# A strand edge and a groove: binding an IS200-like transposase domain

The surface to be covered is the exposed edge of a β-strand, with a helix on one side and a patch of mostly apolar strand residues on the other. It belongs to a bacterial transposase IS200-like domain-containing protein, from a family that moves DNA segments around genomes. The binder is a 79-residue miniprotein. Structures and outcomes here are all computed, not measured, so experiments could tell a different story.

Target sequence: MSRPLRLEFPESLHHVSSRGNARQDIFRDDTDRELFVALLGTCVKRFDWTVTAYVLMSNHVHLVIQLTSETLSRGMKWLNGKYAQAFNRRHRRGGHLFQGRPDMRLVTSCSIR

Starting binder sequence: ENYVKLLKEFIKLAAKKTKTIIGFNPEILRKSNSKEELKKMLKKIEEEMEKLEKDPDATEELAELFVEFVIQMAKRVLQ

The binder's strand, residues 21 to 25, pairs through its backbone with target residues Thr52, Tyr54 and Leu56. Its third helix lies across target residues that include Leu13, His15, His62, Val64 and Val107. Each variant below changes the current lead, meaning the best design so far.

## The strand edge by Thr52 and Tyr54

Problem: The first variant is N25Y + I28S. Binder Asn25 pairs with target Thr52 through its backbone and also rests against it; binder Ile28, in the loop beyond, touches the same threonine. Keep or toss, by predicted binding?

Solution: Toss; predicted binding worsens greatly, and the lead stays as it was. The model no longer gives a trustworthy arrangement, so new contacts can't be read. Perhaps small, polar Ser28 gives up useful apolar surface, but the two replacements can't be separated.

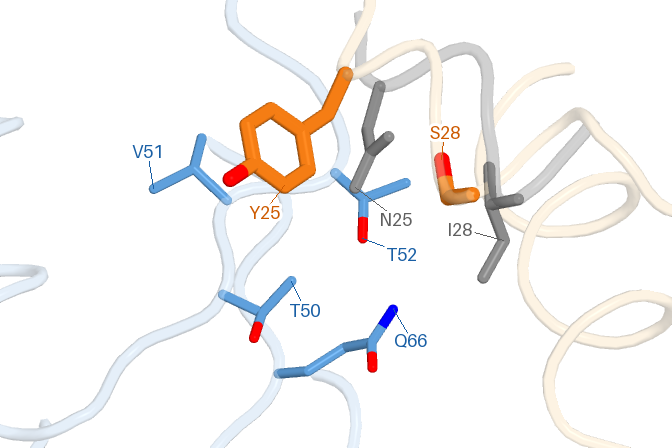
The N25Y + I28S variant near target Thr50, Val51, Thr52 and Gln66, with old side chains in gray, new ones in orange and the target in blue. Only one of the repeated predictions is pictured each time, with dashes for its possible hydrogen bonds; only those that persist from model to model count as bonds in the text.

Problem: G23Y puts a large aromatic ring where binder Gly23 has no side chain, only a two-way backbone pairing with target Tyr54. If it were made, would predicted binding suffer?

Solution: No, it would hold about steady, and the replacement is not carried forward. The backbone pairing survives and Tyr23 gains contact with target Val51 and Tyr54, while neighboring Phe24 loses its contact with Ala53. The likely reading is an even trade.

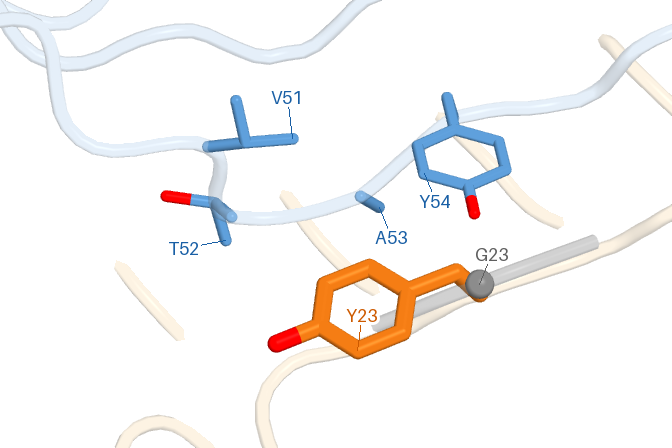
The G23Y variant beside target Val51, Thr52, Ala53 and Tyr54.

## The helix over Met57 and Ala53

Problem: T59V swaps one side chain for another of similar size on the third helix, where binder Thr59 sits against target Met57. With this variant, does the binder become less sticky in the model?

Solution: No, it is predicted to be far stickier, and the variant becomes the current lead. Val59 still meets Met57, binder Ala63 now touches it too, and binder Leu78 reaches Leu13. Valine lacks threonine's polar hydroxyl, which probably suits a greasy methionine better.

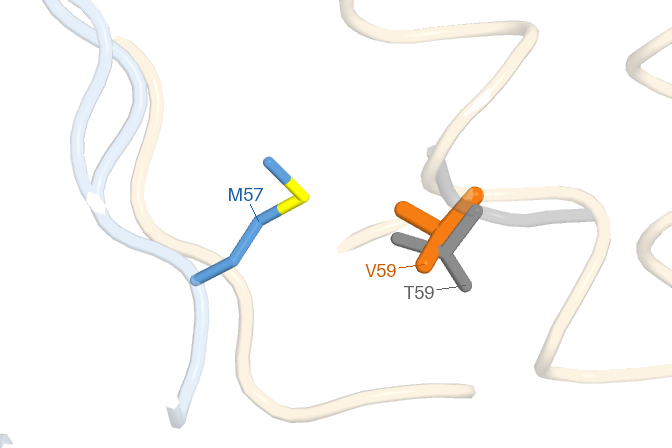
The T59V variant facing target Met57.

Problem: K19Q + F66R joins a loop position to a helix position. Binder Lys19 makes a hydrogen bond to target Arg33 through its backbone, while binder Phe66 lies against Ala53 and Val55. Is this bad news for predicted binding?

Solution: Yes, very bad news, and the lead is unchanged. The modelled pose can't be trusted, so no new contacts are available. A plausible cause is arginine's charge replacing an aromatic ring on an apolar patch, though K19Q came along with it.

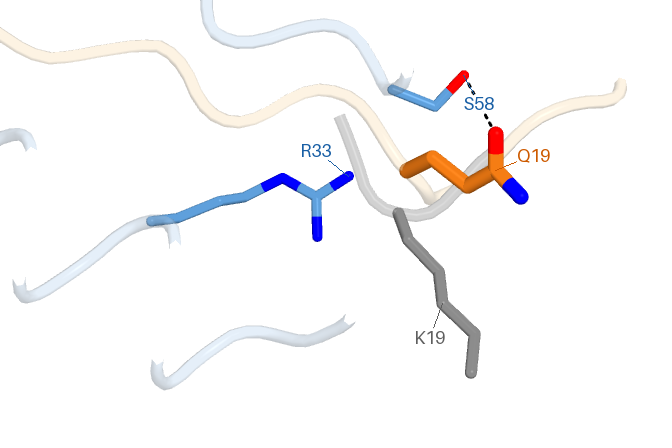
The K19Q part of the variant, with target Arg33 and Ser58.

## The helix end and the histidine pair

Problem: E60S + L78Y works at both ends of the third helix. Binder Glu60 touches target His60, and binder Leu78 rests on Leu13 and Gln66. Can the variant be regarded as beneficial for predicted engagement?

Solution: No, it is predicted to be detrimental, so the lead stands. Ser60 only grazes Met57. Tyr78 spreads over Ser12, Leu13, Gln66, Thr108 and Cys110, with a hydrogen bond to Gln66, while binder Ala74 loses Leu13. The contacts don't explain the decline: Tyr78 touches more than leucine did.

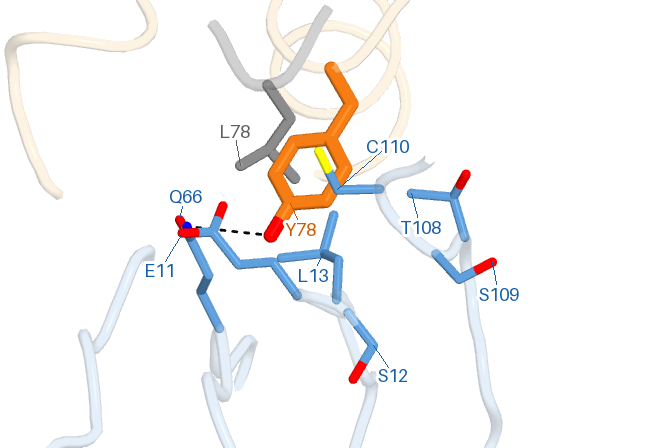
The L78Y part of the variant among target Glu11, Ser12, Leu13, Gln66, Thr108, Ser109 and Cys110.

Problem: K19M + V67K returns to the loop and adds a mid-helix change. Binder Lys19 still offers its backbone to Arg33, and binder Val67 nestles against target His15 and His62. Keep or toss, going by the model?

Solution: Toss; predicted binding falls sharply, and the lead is kept. Again there is no reliable pose to inspect. Lysine is longer than valine and charged, which probably fits badly in a contact that valine fills, but K19M may share the blame.

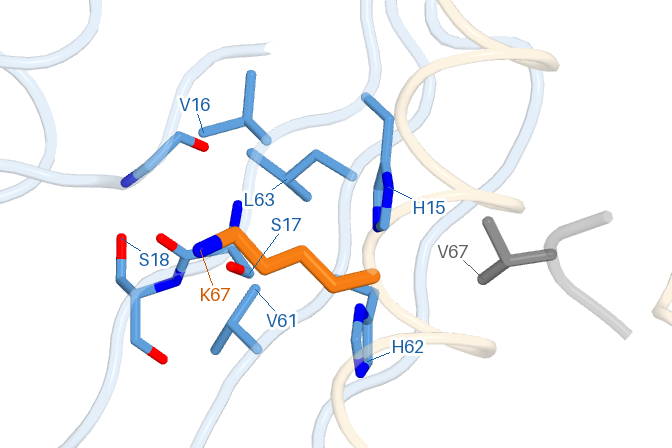
The V67K part of the variant, laid onto the earlier design's pose, near target His15, Val16, Ser17, Ser18, Val61, His62, Leu63 and Asp103.

## Both ends of the binder strand

Problem: I21M + I28H changes the residues flanking the strand pairing. Binder Ile21 pairs with target Leu56 through its backbone and touches Arg33 and Leu56; binder Ile28 touches Thr52. Would predicted binding suffer?

Solution: No, it would improve by a large margin, and both replacements are carried forward. Met21 keeps every contact of Ile21, and His28 reaches Thr50 as well as Thr52. Contacts from Asn25, Val59 and Val70 loosen. The polar threonines may welcome histidine's polar ring, but neither replacement was tried alone.

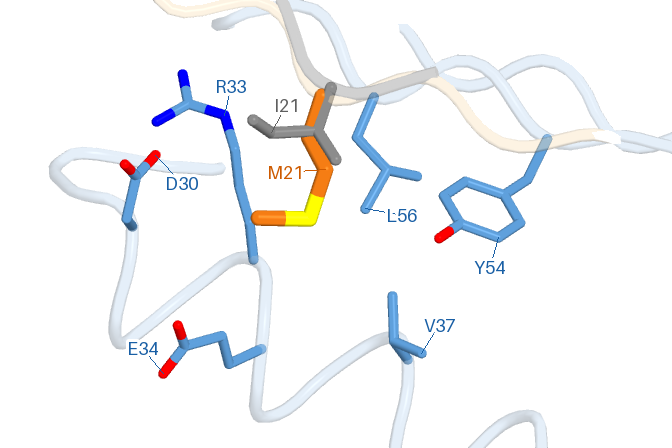
The I21M part of the variant, with target Asp30, Arg33, Glu34, Val37, Tyr54 and Leu56.

Problem: K19Q + E68M pairs the loop with the helix's outer side. Binder Lys19 keeps its backbone hydrogen bond to Arg33, and binder Glu68 only grazes target Arg105. Does the binder become less sticky in the model?

Solution: No, it is predicted to be about equally sticky, and the lead doesn't change. Gln19 makes the same hydrogen bond, Met68 finds no lasting partner, and binder Lys75 drops Val107. Since the backbone makes the bond at position 19, the side chain there probably matters little to it.

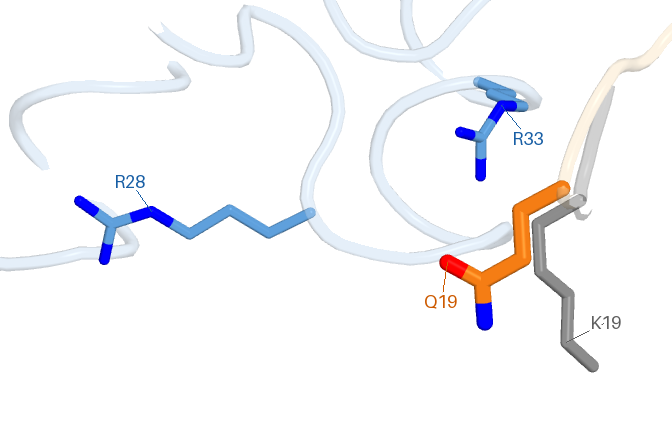
The K19Q part of the variant, with target Arg28 and Arg33.

Problem: F24L trims an aromatic side chain in mid-strand, where binder Phe24 sits on target Ala53. Is it bad news for predicted binding?

Solution: It is neither good nor bad news; the prediction hardly moves, and Phe24 stays. Leu24 just brushes Thr52 and Ala53, and binder Ala74 loses Leu13. Leucine is smaller but still apolar, which may be all that little Ala53 asks for.

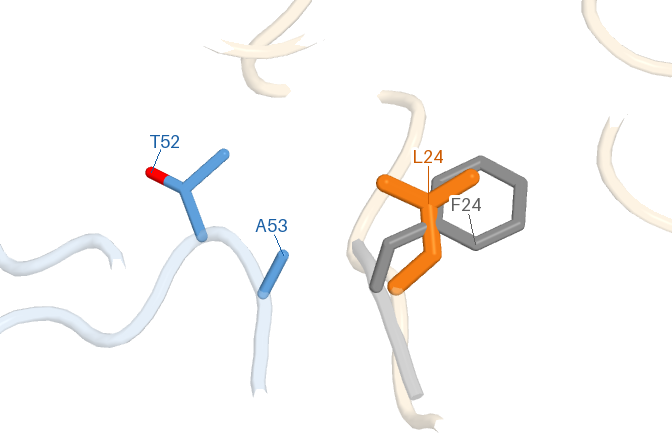
The F24L variant over target Thr52 and Ala53.

## The helix rim and the Arg33 side

Problem: E68D shortens an acidic side chain by one carbon, where binder Glu68 skims target Arg105. Can it be regarded as beneficial for predicted engagement?

Solution: No, it is predicted to be inconsequential, and Glu68 is retained. Asp68 keeps the negative charge but has no lasting contact with the target. The original touch was probably too slight for its loss to show.

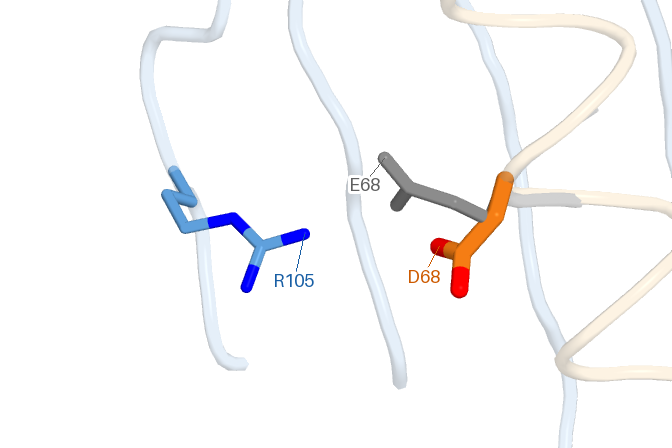
The E68D variant near target Arg105.

Problem: M21W + L78I enlarges one end of the interface and reshapes the other. Binder Met21 touches Arg33 and Leu56 while pairing with Leu56; binder Leu78 rests on Leu13. Keep or toss, on the computed result?

Solution: Either; predicted binding is about the same, and the lead is left alone. Trp21 keeps the pairing, spreads over Asp30, Arg33, Glu34, Val37 and Leu56, and hydrogen-bonds to Asp30. Ile78 holds Leu13, but Ala74 lets go of it. Nothing in the contacts shows why tryptophan's wider reach brings no gain.

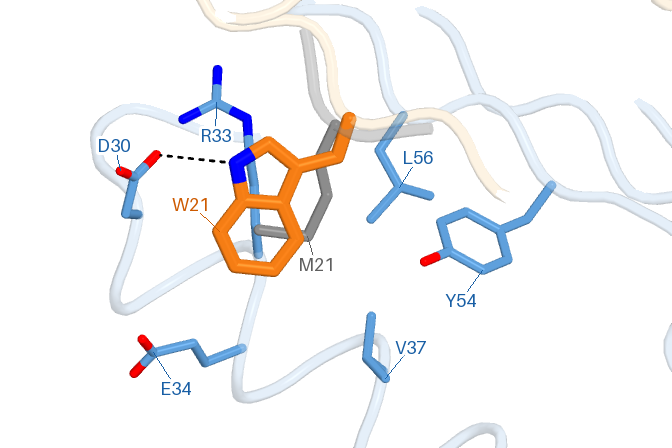
The M21W part of the variant, with target Asp30, Arg33, Glu34, Val37, Tyr54 and Leu56.

## The strand's side chains and the helix center

Problem: I22V + F24N alters two neighbors in the binder strand. Binder Ile22 lies against target Val55, and binder Phe24 against Ala53. Would predicted binding suffer?

Solution: Yes, it would suffer badly, and the lead remains. The model loses confidence in the pose, leaving no contacts to compare. Asparagine puts a polar group where phenylalanine met an apolar alanine, a likely problem, though I22V could contribute.

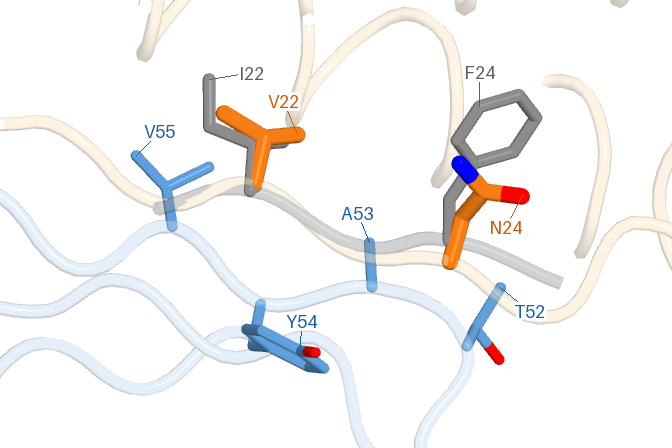
The I22V + F24N variant near target Thr52, Ala53, Tyr54 and Val55.

Problem: V70T adds a hydroxyl on the third helix, where binder Val70 lightly touches target Thr52 and Ala53. Does the binder become less sticky in the model?

Solution: No, the predicted stickiness is about equal, so Val70 stays. Thr70 sits on Ala53, and binder Leu29 picks up Thr52. Valine and threonine are nearly the same size, which may be why so little changes.

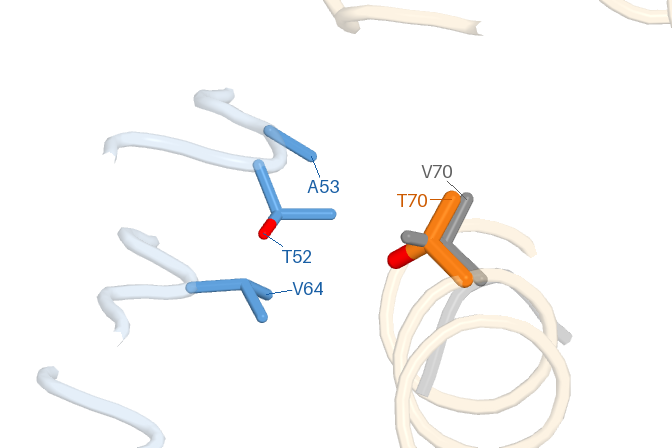
The V70T variant near target Thr52, Ala53 and Val64.

## The Arg33 loop and the helix groove

Problem: K19G + K35E removes two lysines. Binder Lys19 hydrogen-bonds to target Arg33 through its backbone, while binder Lys35 has no lasting contact with the target. Is this bad news for predicted binding?

Solution: No, it is good news: the model predicts a plain improvement, and both replacements join the lead. Gly19 keeps the hydrogen bond, as a backbone contact allows, and Glu35 is as detached as Lys35 was. The contacts therefore don't explain the gain or say which replacement brings it.

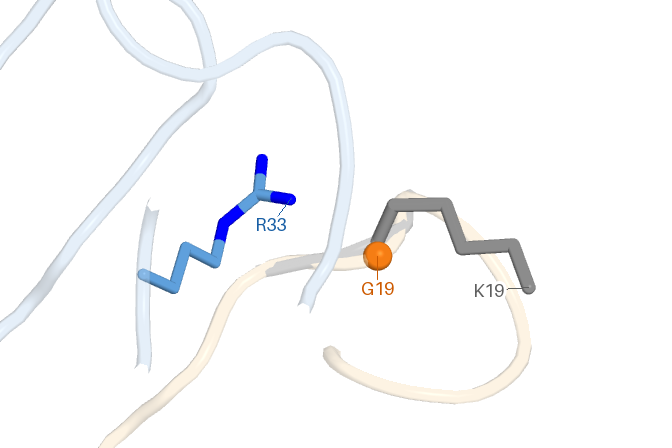
The K19G part of the variant, with target Arg33.

Problem: I22V + V67T makes two subtle changes. Binder Ile22 touches Val55, and binder Val67 fits against His15 and His62. Can the variant be regarded as beneficial for predicted engagement?

Solution: No, it is predicted to be strongly detrimental, and the lead holds. Val22 and Thr67 keep the old contacts, and Thr67 adds a hydrogen bond to His62. Val70 gains Ala53 and Val64, while His28 loses Thr50 and Phe66 loses Ala53. Less apolar surface may be part of the cause, but the contacts don't account for so large a drop.

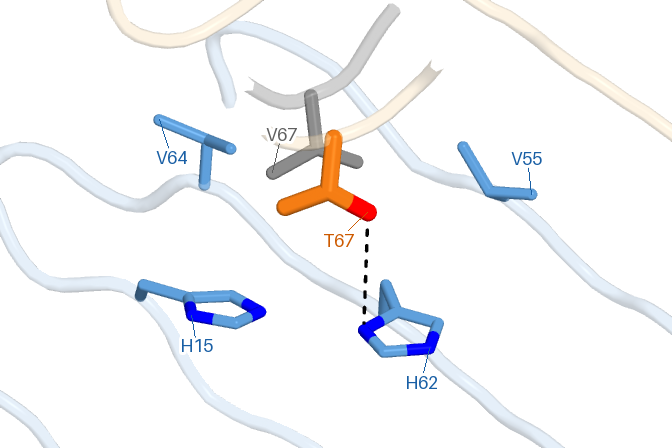
The V67T part of the variant, with target His15, Val55, His62 and Val64.

Problem: E68D + L78M revisits the rim and the helix end. Binder Glu68 has no lasting contact in this lead, and binder Leu78 rests on Gln66. Keep or toss, by predicted binding?

Solution: Either; the prediction is about level, and the lead is not replaced. Asp68 is equally idle. Met78 extends over Glu11, Ser12, Leu13, Gln66 and Thr108, yet the contacts don't reveal why this broader reach adds nothing.

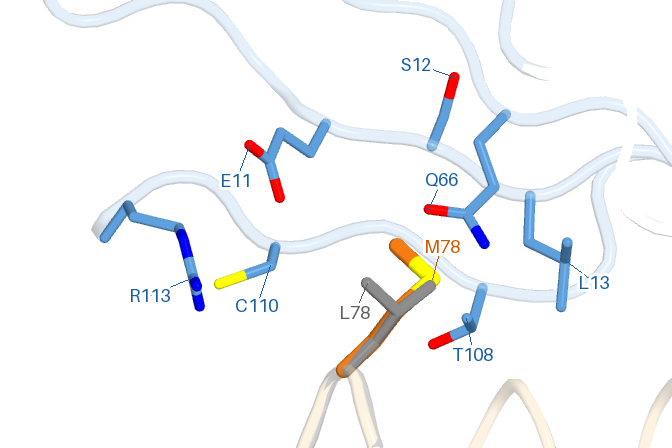
The L78M part of the variant among target Glu11, Ser12, Leu13, Gln66, Thr108, Cys110 and Arg113.

## The overall best

The best design carries T59V, I21M + I28H and K19G + K35E, and is predicted to bind far better than the start.

Best binder sequence: ENYVKLLKEFIKLAAKKTGTMIGFNPEHLRKSNSEEELKKMLKKIEEEMEKLEKDPDAVEELAELFVEFVIQMAKRVLQ

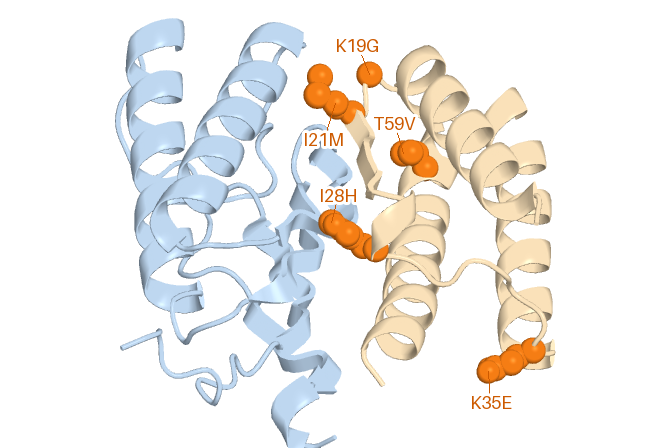
The whole final complex, with the target in pale blue, the binder in pale orange and the side chains that differ from the start as orange spheres.

## What this target wants from a binder

The predictions favor a binder strand that pairs with Thr52, Tyr54 and Leu56 through its backbone. Between those pairings, positions 22 and 24 need apolar side chains for Val55 and Ala53. Phenylalanine and leucine do equally well at 24. I22V appears in two variants that fall sharply, always with a partner, so isoleucine is the safer choice.

On the helix, the clearest lesson is valine at 59, tested alone against Met57. Keep Phe66 and Val67 apolar: the variants with arginine at 66, and with lysine or threonine at 67, all drop far, though each carried a second replacement. Position 70 accepts valine or threonine.

At 19, the backbone bond to Arg33 persists with lysine, glutamine or glycine. Met21 and His28 are favored as a pair. Position 68 appears indifferent, and 78 tolerates leucine, isoleucine or methionine, while tyrosine there, paired with E60S, does worse. Above all, avoid putting charge into the apolar helix face, and don't assume that more contacts mean stronger predicted binding.